# Substitutions in a Binder for RNA 2',3'-Cyclic Phosphodiesterase

The target is RNA 2',3'-cyclic phosphodiesterase from Pseudomonadota.

Target sequence: MPDRAGLTADGAVGATTARLFLALWPDAALRGQLAAQGRRLQQALGGRLTRPETIHLTLVFIGNLARTRLPELMAGLAGIEAAAVRMELDHAECWRHNHVAFVAPRRTPASLQELVGKLEAALTAAAIPFDRRPYRAHVTLVRRADCEKANPAQGRVSDTPEWGVFRPLTWSAGQFVLVESVPTPIGVRYDVLGSYVLL

Starting binder sequence: MKKYGKYKVELLEFKKYPDFYFAEYKVEGKDFKANVIFIKKKGKKPFIFVSLPNGPILLSKKEYKELLEILKKAFKEKKKQ

Predicted complex (target, then binder):
């Protein structure tokens, strides 16, 4: 499912390149909790659930990189010393511009900001392009959501009367992962190319 | 595959780049199977990136250090060839 200009449907670029991102990945227990929140969001907003095995928090989107540059990417990431990330996913929101419903921290933790900054600095030092749009930490749980059903006053699903009491989810992340997004006939498969232990 | 303590290790790829060595190993233990990328930059401690077949893995710091030490040994043996 390409959603941006500049990608081709023929796959010729995909055969010699890898579509990459850096992410935090939930363990089995947190994944189950996030999947349950996704079902609540879908009940409220409609749309399509994120498959539990693909639930994640993106740190940096790299996009297409020549496969011959993967060793340089990994060498650039080697030696990053960043603290483990602890965060509370304590609100839900629906973005009207892309119809994505998600959970997120109300305030991005300093450790998460520092990790993203170090990853971006490492990519820059290695001359590897990446998405430089402002970072917004979020965990996508529903796509094609009807955000008009979100709380009209604030746009936050977790603040609506129908939602009830939102229970925050704690995420303690001790590693980040390098992930390849591989197109399939019916969607996408995420292949974890490796994980990197945080301090 | 060659034994290093409780693990069996097979070198899949070994390349020298201008500023670092890159090696990929297949690593197997009793209930453990992983592909591991080993990076050694001049003058720096080596690093590993671990991939397990069942998706993202919460690798303990102890397990990370164990894998790192056995792959340091395998790397030194290959480098001498």
């Amino acid at each position: 499912m390409p959603d941006r200009a500049g990608l081709t449907a023929d796959g010729a670029v995909g055969a010699t390149t890898a579509r990459l991102f850096l992410a935090l990945w939930p363990d089995a227990a947190l994944r189950g909790q996030l999947a349950a929140q996704g079902r609540r969001l879908q009940q409220a907003l409609g749309g399509r659930l994120t498959r539990p095995e693909t639930i994640h928090l993106t740190l940096v989107f790299i996009g297409n990189l020549a496969r011959t540059r993967l060793p340089e990417l990994m060498a650039g990431l080697a030696g990053i010393e960043a603290a483990a990330v602890r965060m509370e996913l304590d609100h839900a929101e629906c973005w009207r511009h892309n119809h994505v419903a998600f959970v997120a921290p109300r305030r991005t933790p300093a450790s998460l900001q520092e990790l993203v900054g170090k990853l971006e600095a490492a990519l820059t030092a290695a001359a590897i392009p990446f998405d430089r749009r402002p970072y917004r930490a979020h965990v996508t749980l529903v796509r094609r959501a009807d955000c008009e059903k979100a709380n009209p006053a604030q746009g936050r699903v977790s603040d609506t009367p129908e939602w009830g009491v939102f229970r925050p989810l704690t995420w303690s992340a001790g590693q980040f992962v390098l992930v390849e997004s591989v197109p399939t006939p019916i969607g996408v498969r995420y292949d974890v190319l490796g994980s990197y232990v945080l301090l | 595959m060659k034994k290093y303590g409780k693990y069996k290790v097979e070198l899949l790829e070994f390349k020298k780049y201008p500023d670092f060595y890159f090696a990929e190993y297949k690593v197997e233990g009793k209930d453990f199977k992983a592909n591991v990328i080993f990076i050694k930059k001049k003058g720096k401690k080596p690093f590993i990136f671990v991939s397990l077949p069942n998706g993202p893995i919460l690798l303990s710091k102890k397990e990370y250090k164990e894998l790192l030490e056995i792959l340091k040994k395998a790397f030194k043996e290959k480098k001498k060839q």

Every structure and binding outcome described here is a computational prediction, not a measurement.

## K15L

How does the K15L mutant stack up against the parent sequence on predicted binding?

Result: Behind it. The parent sequence stays as it was. Binder residue 15 sits in strand 2 and has no steady contact with the target, either as Lys or as Leu. Elsewhere, binder Phe22 and Ile39 both gain contact with target Met74, yet the prediction still falls. The contacts don't explain the loss; swapping a charged side chain for a greasy one away from the interface may simply suit the binder less well.

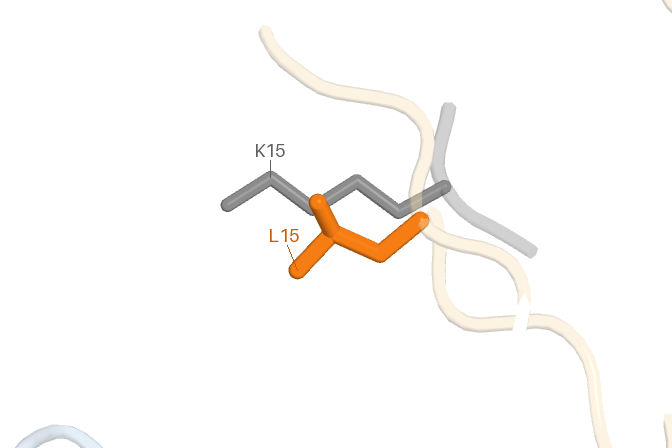
K15L in close-up, with the old side chain in gray and the new one in orange; no target residue (blue) is close enough to be drawn. Dashes in these pictures mark polar contacts in a single prediction; the description keeps to bonds found in a majority of the models.

## S51K

If the parent sequence acquires S51K, which way does predicted binding move?

Result: Downward, most likely, so Ser51 is kept. This residue lies in strand 5, where its side chain hydrogen-bonds to the backbone of target Val192. Lys51 loses that bond and only grazes Val192 and Leu193. Nearby, binder Pro56 picks up target Val177, while binder Leu58 lets go of target Asp27. A plausible reason is size: a long, charged side chain replaces a small polar one beside largely greasy residues.

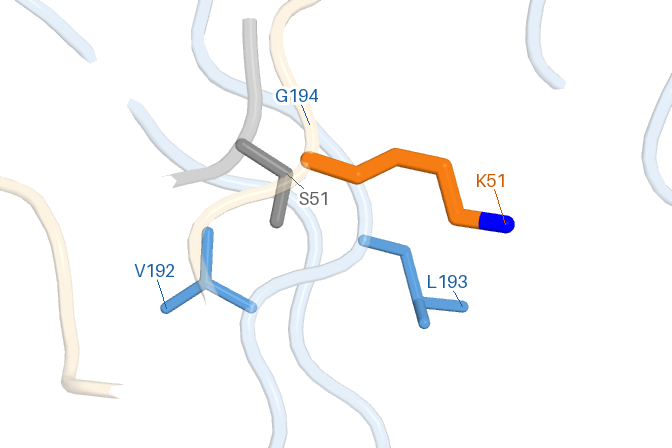
S51K in close-up, with target residues Val192, Leu193 and Gly194.

## K41D

Does K41D strengthen the binder's predicted hold on the target?

Result: No, predicted binding gets much weaker, and the substitution is dropped. Lys41 sits in a binder loop, and its side chain hydrogen-bonds to the backbone of target Ala75. With Asp41, the model no longer settles on a trustworthy placement, so there are no new contacts to compare. Asp is shorter and carries the opposite charge, so it probably cannot stand in for Lys here.

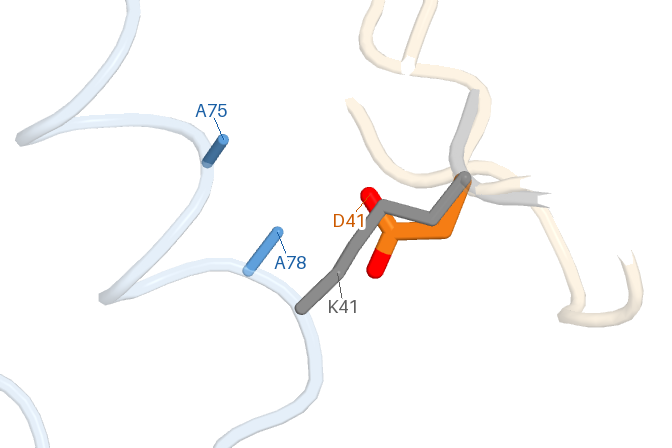
K41D in close-up, the mutant laid onto the earlier design's pose, with target residues Ala75 and Ala78.

## F47H + F49Y

Is predicted binding preserved, improved or reduced following F47H + F49Y?

Result: Reduced, by a wide margin; both Phe residues stay. They belong to strand 5. Phe47 rests against target Ala78, Gly79 and Tyr196, and Phe49 against Met74, Leu77, Ala78 and Tyr196. The double mutant has no reliable modelled placement for either new side chain. Both substitutions add polarity to a mostly greasy patch, which may be the trouble, but the pair cannot show which one matters more.

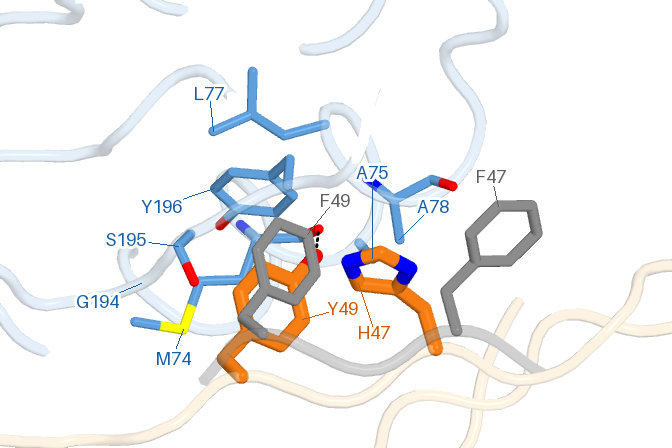
F47H + F49Y in close-up, with target residues Met74, Ala75, Leu77, Ala78, Gly194, Ser195 and Tyr196.

## F47G + I48L

Should F47G + I48L be avoided?

Result: No, the pair is predicted to improve binding, and both substitutions are carried forward. In strand 5, Gly47 keeps only a light touch on target Ala78 and Tyr196, where Phe47 had a fuller contact that included Gly79. Residue 48 brushes Ser195 and Tyr196 both before and after. Binder Ile39 gains contact with target Met74, which may help offset the lost Phe surface. The two substitutions arrive together, so neither can claim the gain.

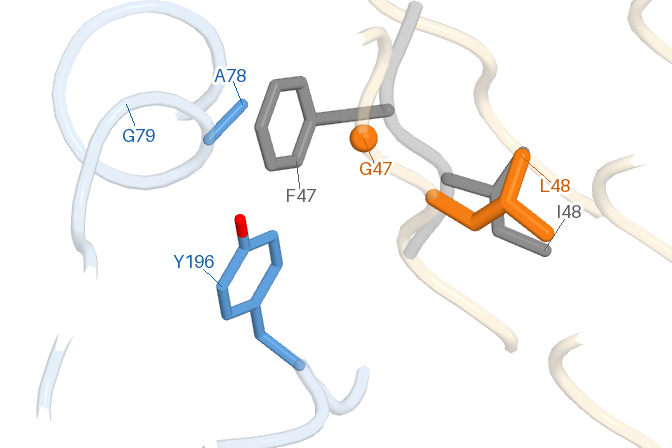
F47G + I48L in close-up, with target residues Ala78, Gly79 and Tyr196.

## F38L

How does the F38L mutant compare with the parent sequence on predicted binding?

Result: Ahead of it, so Leu38 joins the parent sequence. Residue 38 is in strand 4 and has no steady contact with the target as either Phe or Leu. No other contact changes notably, so the interface offers no explanation. The benefit may come from within the binder, where Leu is greasy like Phe but smaller and not aromatic.

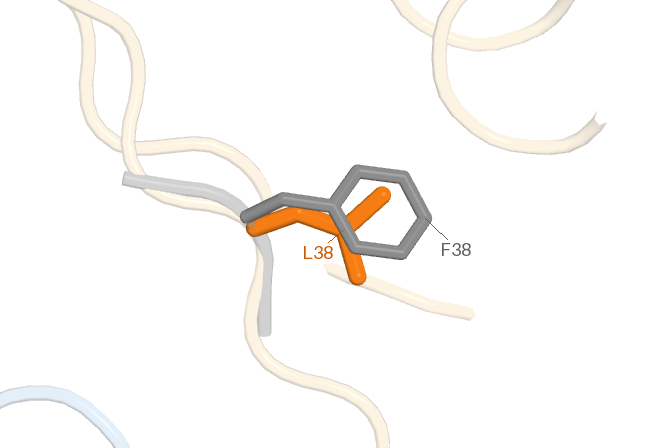
F38L in close-up; no target residue is close enough to be drawn.

## L58I

Suppose the parent sequence takes on L58I: in which direction does predicted binding go?

Result: Downward, most likely, and Leu58 is retained. This loop residue sits against target Asp27 and Gln175. Ile58 keeps only marginal contact with Trp25 and Gln175, and the hydrogen bond from the binder Lys41 side chain to the Ala75 backbone disappears too. Leu and Ile are equally greasy, so the difference in branching shape is the likelier cause.

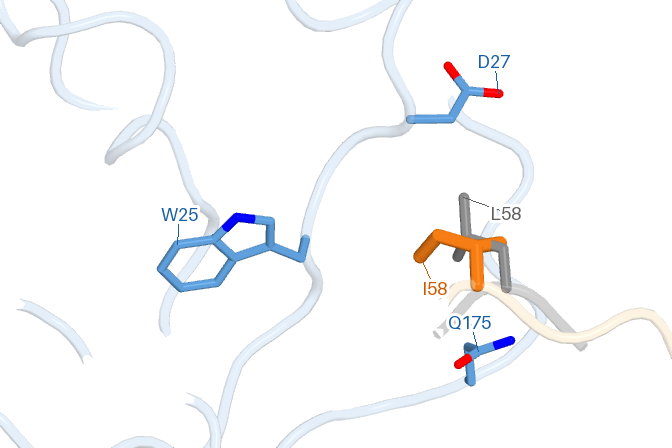
L58I in close-up, with target residues Trp25, Asp27 and Gln175.

## L48F

Does L48F tighten the predicted grip on the target?

Result: No, predicted binding becomes far weaker, and Leu48 remains. Leu48, in strand 5, lightly touches target Ser195 and Tyr196; Phe48 holds no steady contact. The neighbors suffer as well: binder Phe49 loses target Leu77, and Val50 loses its backbone-to-backbone hydrogen bond with Ser195. The bulkier aromatic ring may be too large for this stretch of the strand.

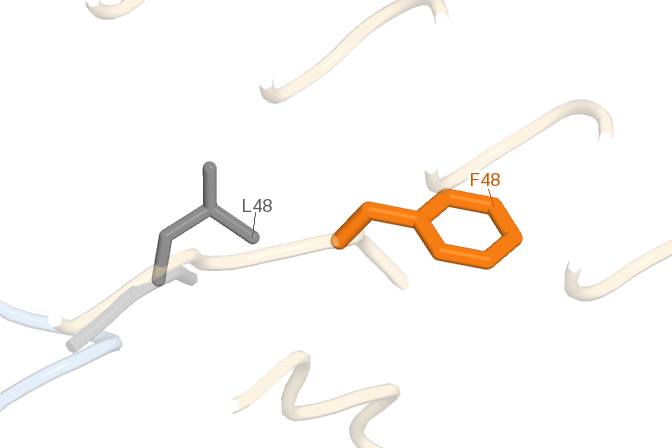
L48F in close-up, the old binder laid onto the new pose; no target residue is close enough to be drawn.

## V50R

Is predicted binding preserved, improved or reduced following V50R?

Result: Reduced, and heavily; Val50 stays. In strand 5, the Val50 backbone shares a hydrogen bond with the backbone of target Ser195. Arg50 loses it and makes only slight contact with Leu193, while binder Phe49 loses target Leu77. A large, charged side chain is probably a poor replacement for a small, greasy one here.

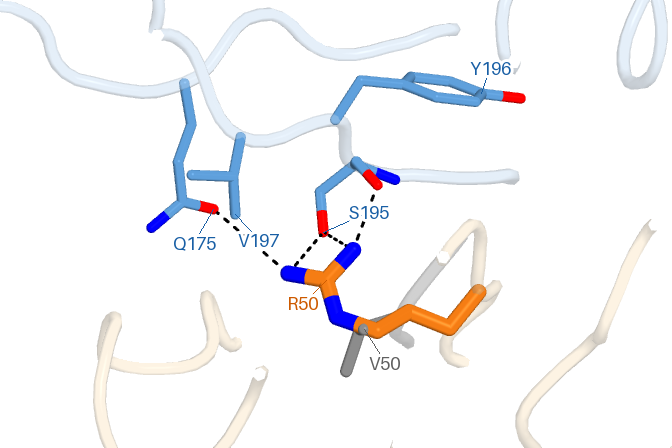
V50R in close-up, with target residues Gln175, Ser195, Tyr196 and Val197.

## L58F

Should L58F be avoided?

Result: No, it is predicted to improve binding, and Phe58 is carried forward. The loop residue trades its contact with target Gln175 for contacts with Trp25 and Pro26, while keeping Asp27. The larger aromatic side chain likely offers more surface to Trp25 and Pro26, two residues that suit an aromatic partner.

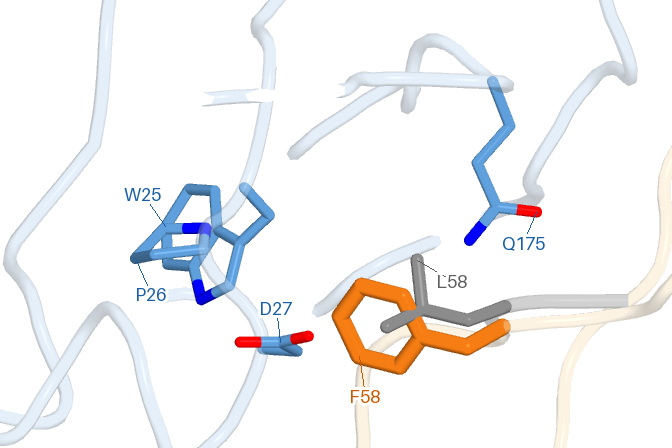
L58F in close-up, with target residues Trp25, Pro26, Asp27 and Gln175.

## G29T

How does the G29T mutant stack up against the parent sequence on predicted binding?

Result: Roughly level, so Gly29 is kept. Residue 29, in strand 3, has no steady target contact in either form. Other contacts are reshuffled. The Val50 backbone gains a hydrogen bond to Ser195, the Ser51 side chain gains one to the Val192 backbone, and Phe58 reaches Gln175. Against that, the Ile57 backbone loses its bond to Gln175, and Phe58 leaves Pro26 and Asp27. These gains and losses may roughly cancel.

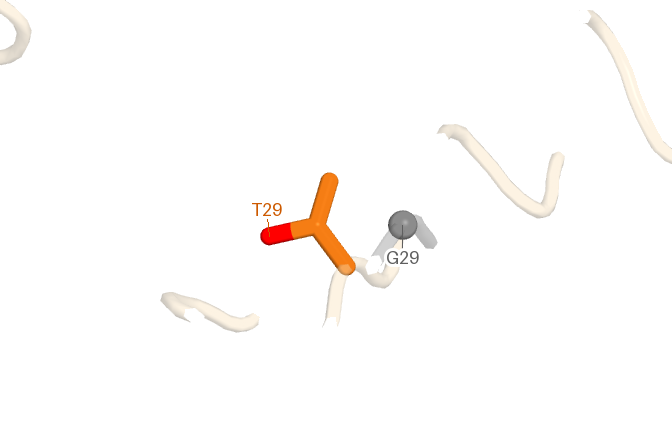
G29T in close-up; no target residue is close enough to be drawn.

## L12V

If L12V enters the parent sequence, which way does predicted binding move?

Result: Downward, most likely, so Leu12 stays. Residue 12 is in strand 2 and makes no steady target contact before or after. Binder Phe49 even gains target Gly194, and Phe58 gains Gln175. The contacts therefore don't account for the drop; the smaller Val may fill space inside the binder less well.

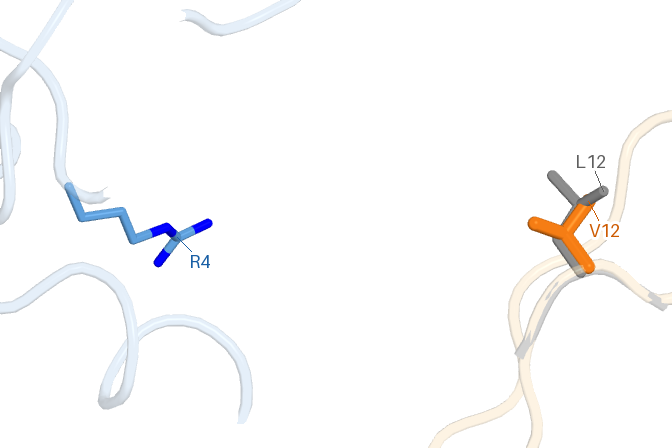
L12V in close-up, with target residue Arg4.

## V50T + K61V

Does V50T + K61V strengthen the predicted hold on the target?

Result: No, predicted binding is far weaker, and neither substitution is kept. Thr50, in strand 5, preserves the backbone hydrogen bond with Ser195. In helix 1, the Lys61 side chain hydrogen-bonds to the backbone of target Leu199; Val61 replaces that bond with greasy contact. Binder Ile37 and Ile39 lose Met74, and Phe49 loses Leu77, despite new contacts from Phe49 to Gly194 and Phe58 to Gln175. Losing a polar bond at 61 may contribute, but the shares cannot be separated.

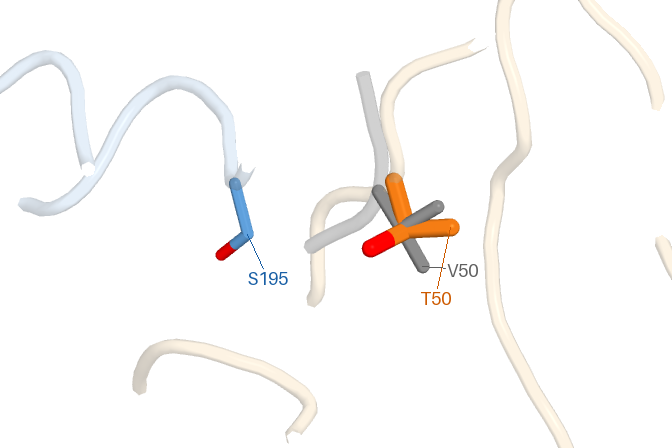
V50T from the double mutant in close-up, with target residue Ser195.

## S51A + Y64W

Is predicted binding preserved, improved or reduced following S51A + Y64W?

Result: Reduced, by a large amount, and the parent sequence is unchanged. Ser51 only lightly touches Val192, Leu193 and Gly194 in this parent, and Ala51 loses the Val192 part. In helix 1, residue 64 rests on Val197 as either Tyr or Trp. Binder Phe49 shifts, giving up Leu77 and Ala78 for Leu178 and Gly194, while Phe58 gains Gln175. The displaced Phe49 may matter, but which substitution is responsible stays open.

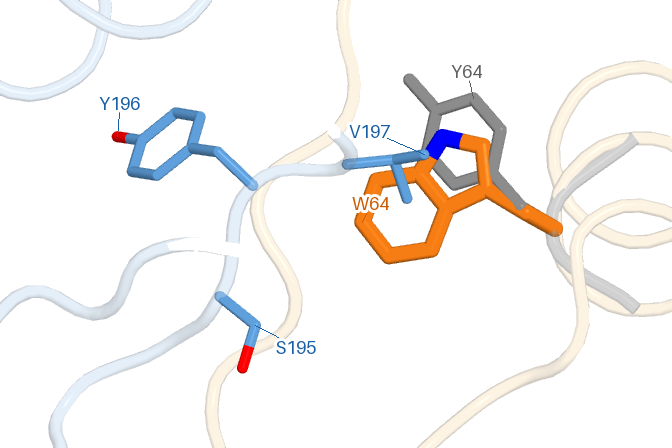
Y64W from the double mutant in close-up, with target residues Ser195, Tyr196 and Val197.

## F22Y

Should F22Y be avoided?

Result: Not necessarily; it is predicted to be neutral, though Phe22 is the version kept. Residue 22, in strand 3, sits against target Pro71 in both forms. Tyr retains the aromatic ring and adds a hydroxyl, which appears to be tolerated here.

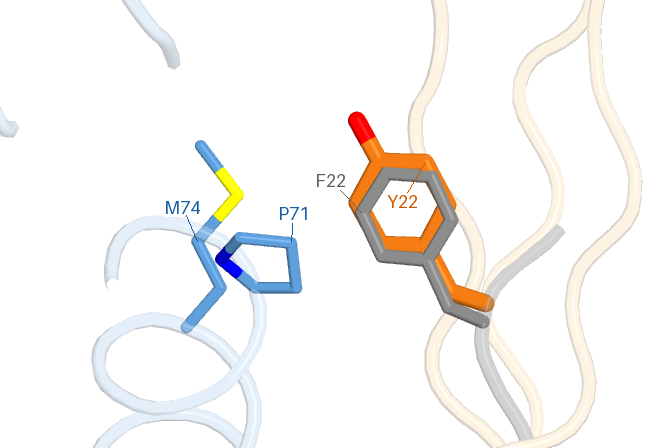
F22Y in close-up, with target residues Pro71 and Met74.

## I39Y

How does the I39Y mutant compare with the parent sequence on predicted binding?

Result: Far behind it, so Ile39 stays. Tyr39, in strand 4, still meets target Met74, Ala75 and Ala78. The damage shows around it: binder Phe22 loses Pro71, Ile37 loses Met74, and the Lys41 side chain loses its bond to the Ala75 backbone. A new salt bridge from binder Lys45 to target Glu81 and added Phe49 contacts with Leu193 and Gly194 don't compensate. The bulkier ring probably crowds its neighbors.

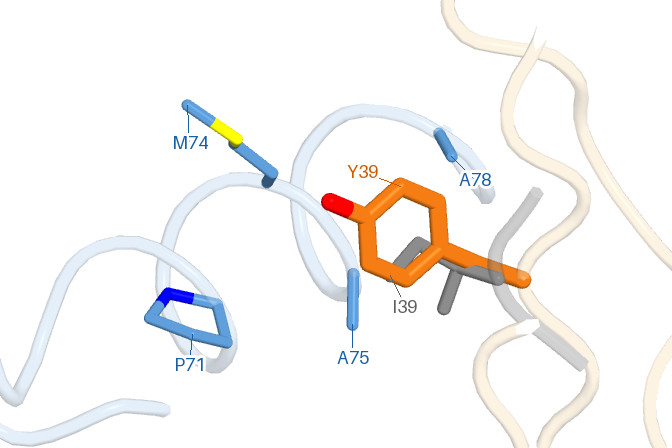
I39Y in close-up, with target residues Pro71, Met74, Ala75 and Ala78.

## The Best Design

The best design combines F47G, I48L, F38L and L58F, and its predicted binding is far better than the starting binder's.

Final binder sequence: MKKYGKYKVELLEFKKYPDFYFAEYKVEGKDFKANVILIKKKGKKPGLFVSLPNGPIFLSKKEYKELLEILKKAFKEKKKQ

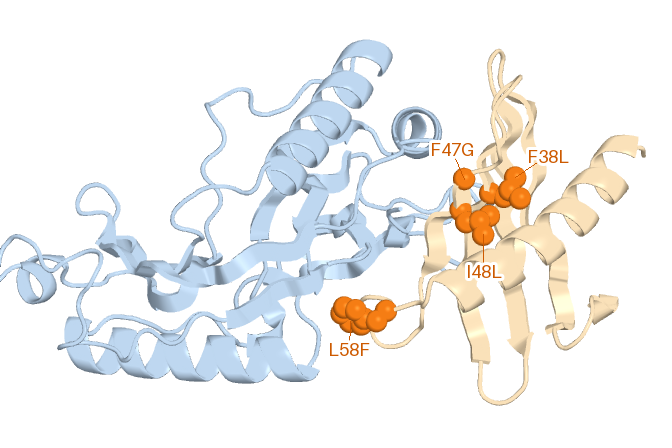
The whole final complex, with the target in pale blue, the binder in pale orange, and the side chains that differ from the start as orange spheres.

## What This Target Wants from a Binder

The predictions favor a greasy face toward target Pro71, Met74, Ala75, Leu77 and Ala78. Binder Tyr17, Phe20, Phe22, Ile37, Ile39 and Phe49 supply it. Position 22 accepts Phe or Tyr, while position 39 favors Ile over the bulkier Tyr. Phe49 looks worth keeping, though its only direct test came paired with a change at 47.

Near Trp25, Pro26 and Asp27, loop position 58 favors Phe over Leu, and Leu over Ile. Lys suits position 41, where its side chain bonds to the Ala75 backbone; Asp is best avoided.

Along strand 5, the predictions favor modest side chains: Leu rather than Phe at 48, and Val rather than Arg at 50. Gly at 47 works alongside Leu48, but its own share is unknown. Ser51 is safer than Lys; Ala there remains unresolved, as do Val at 61, Trp at 64 and Thr at 50, since each was tested only in a losing pair.

Finally, positions away from the interface still count. Leu at 38 helps, whereas Leu at 15 and Val at 12 hurt, and the contacts alone would not have foretold any of these.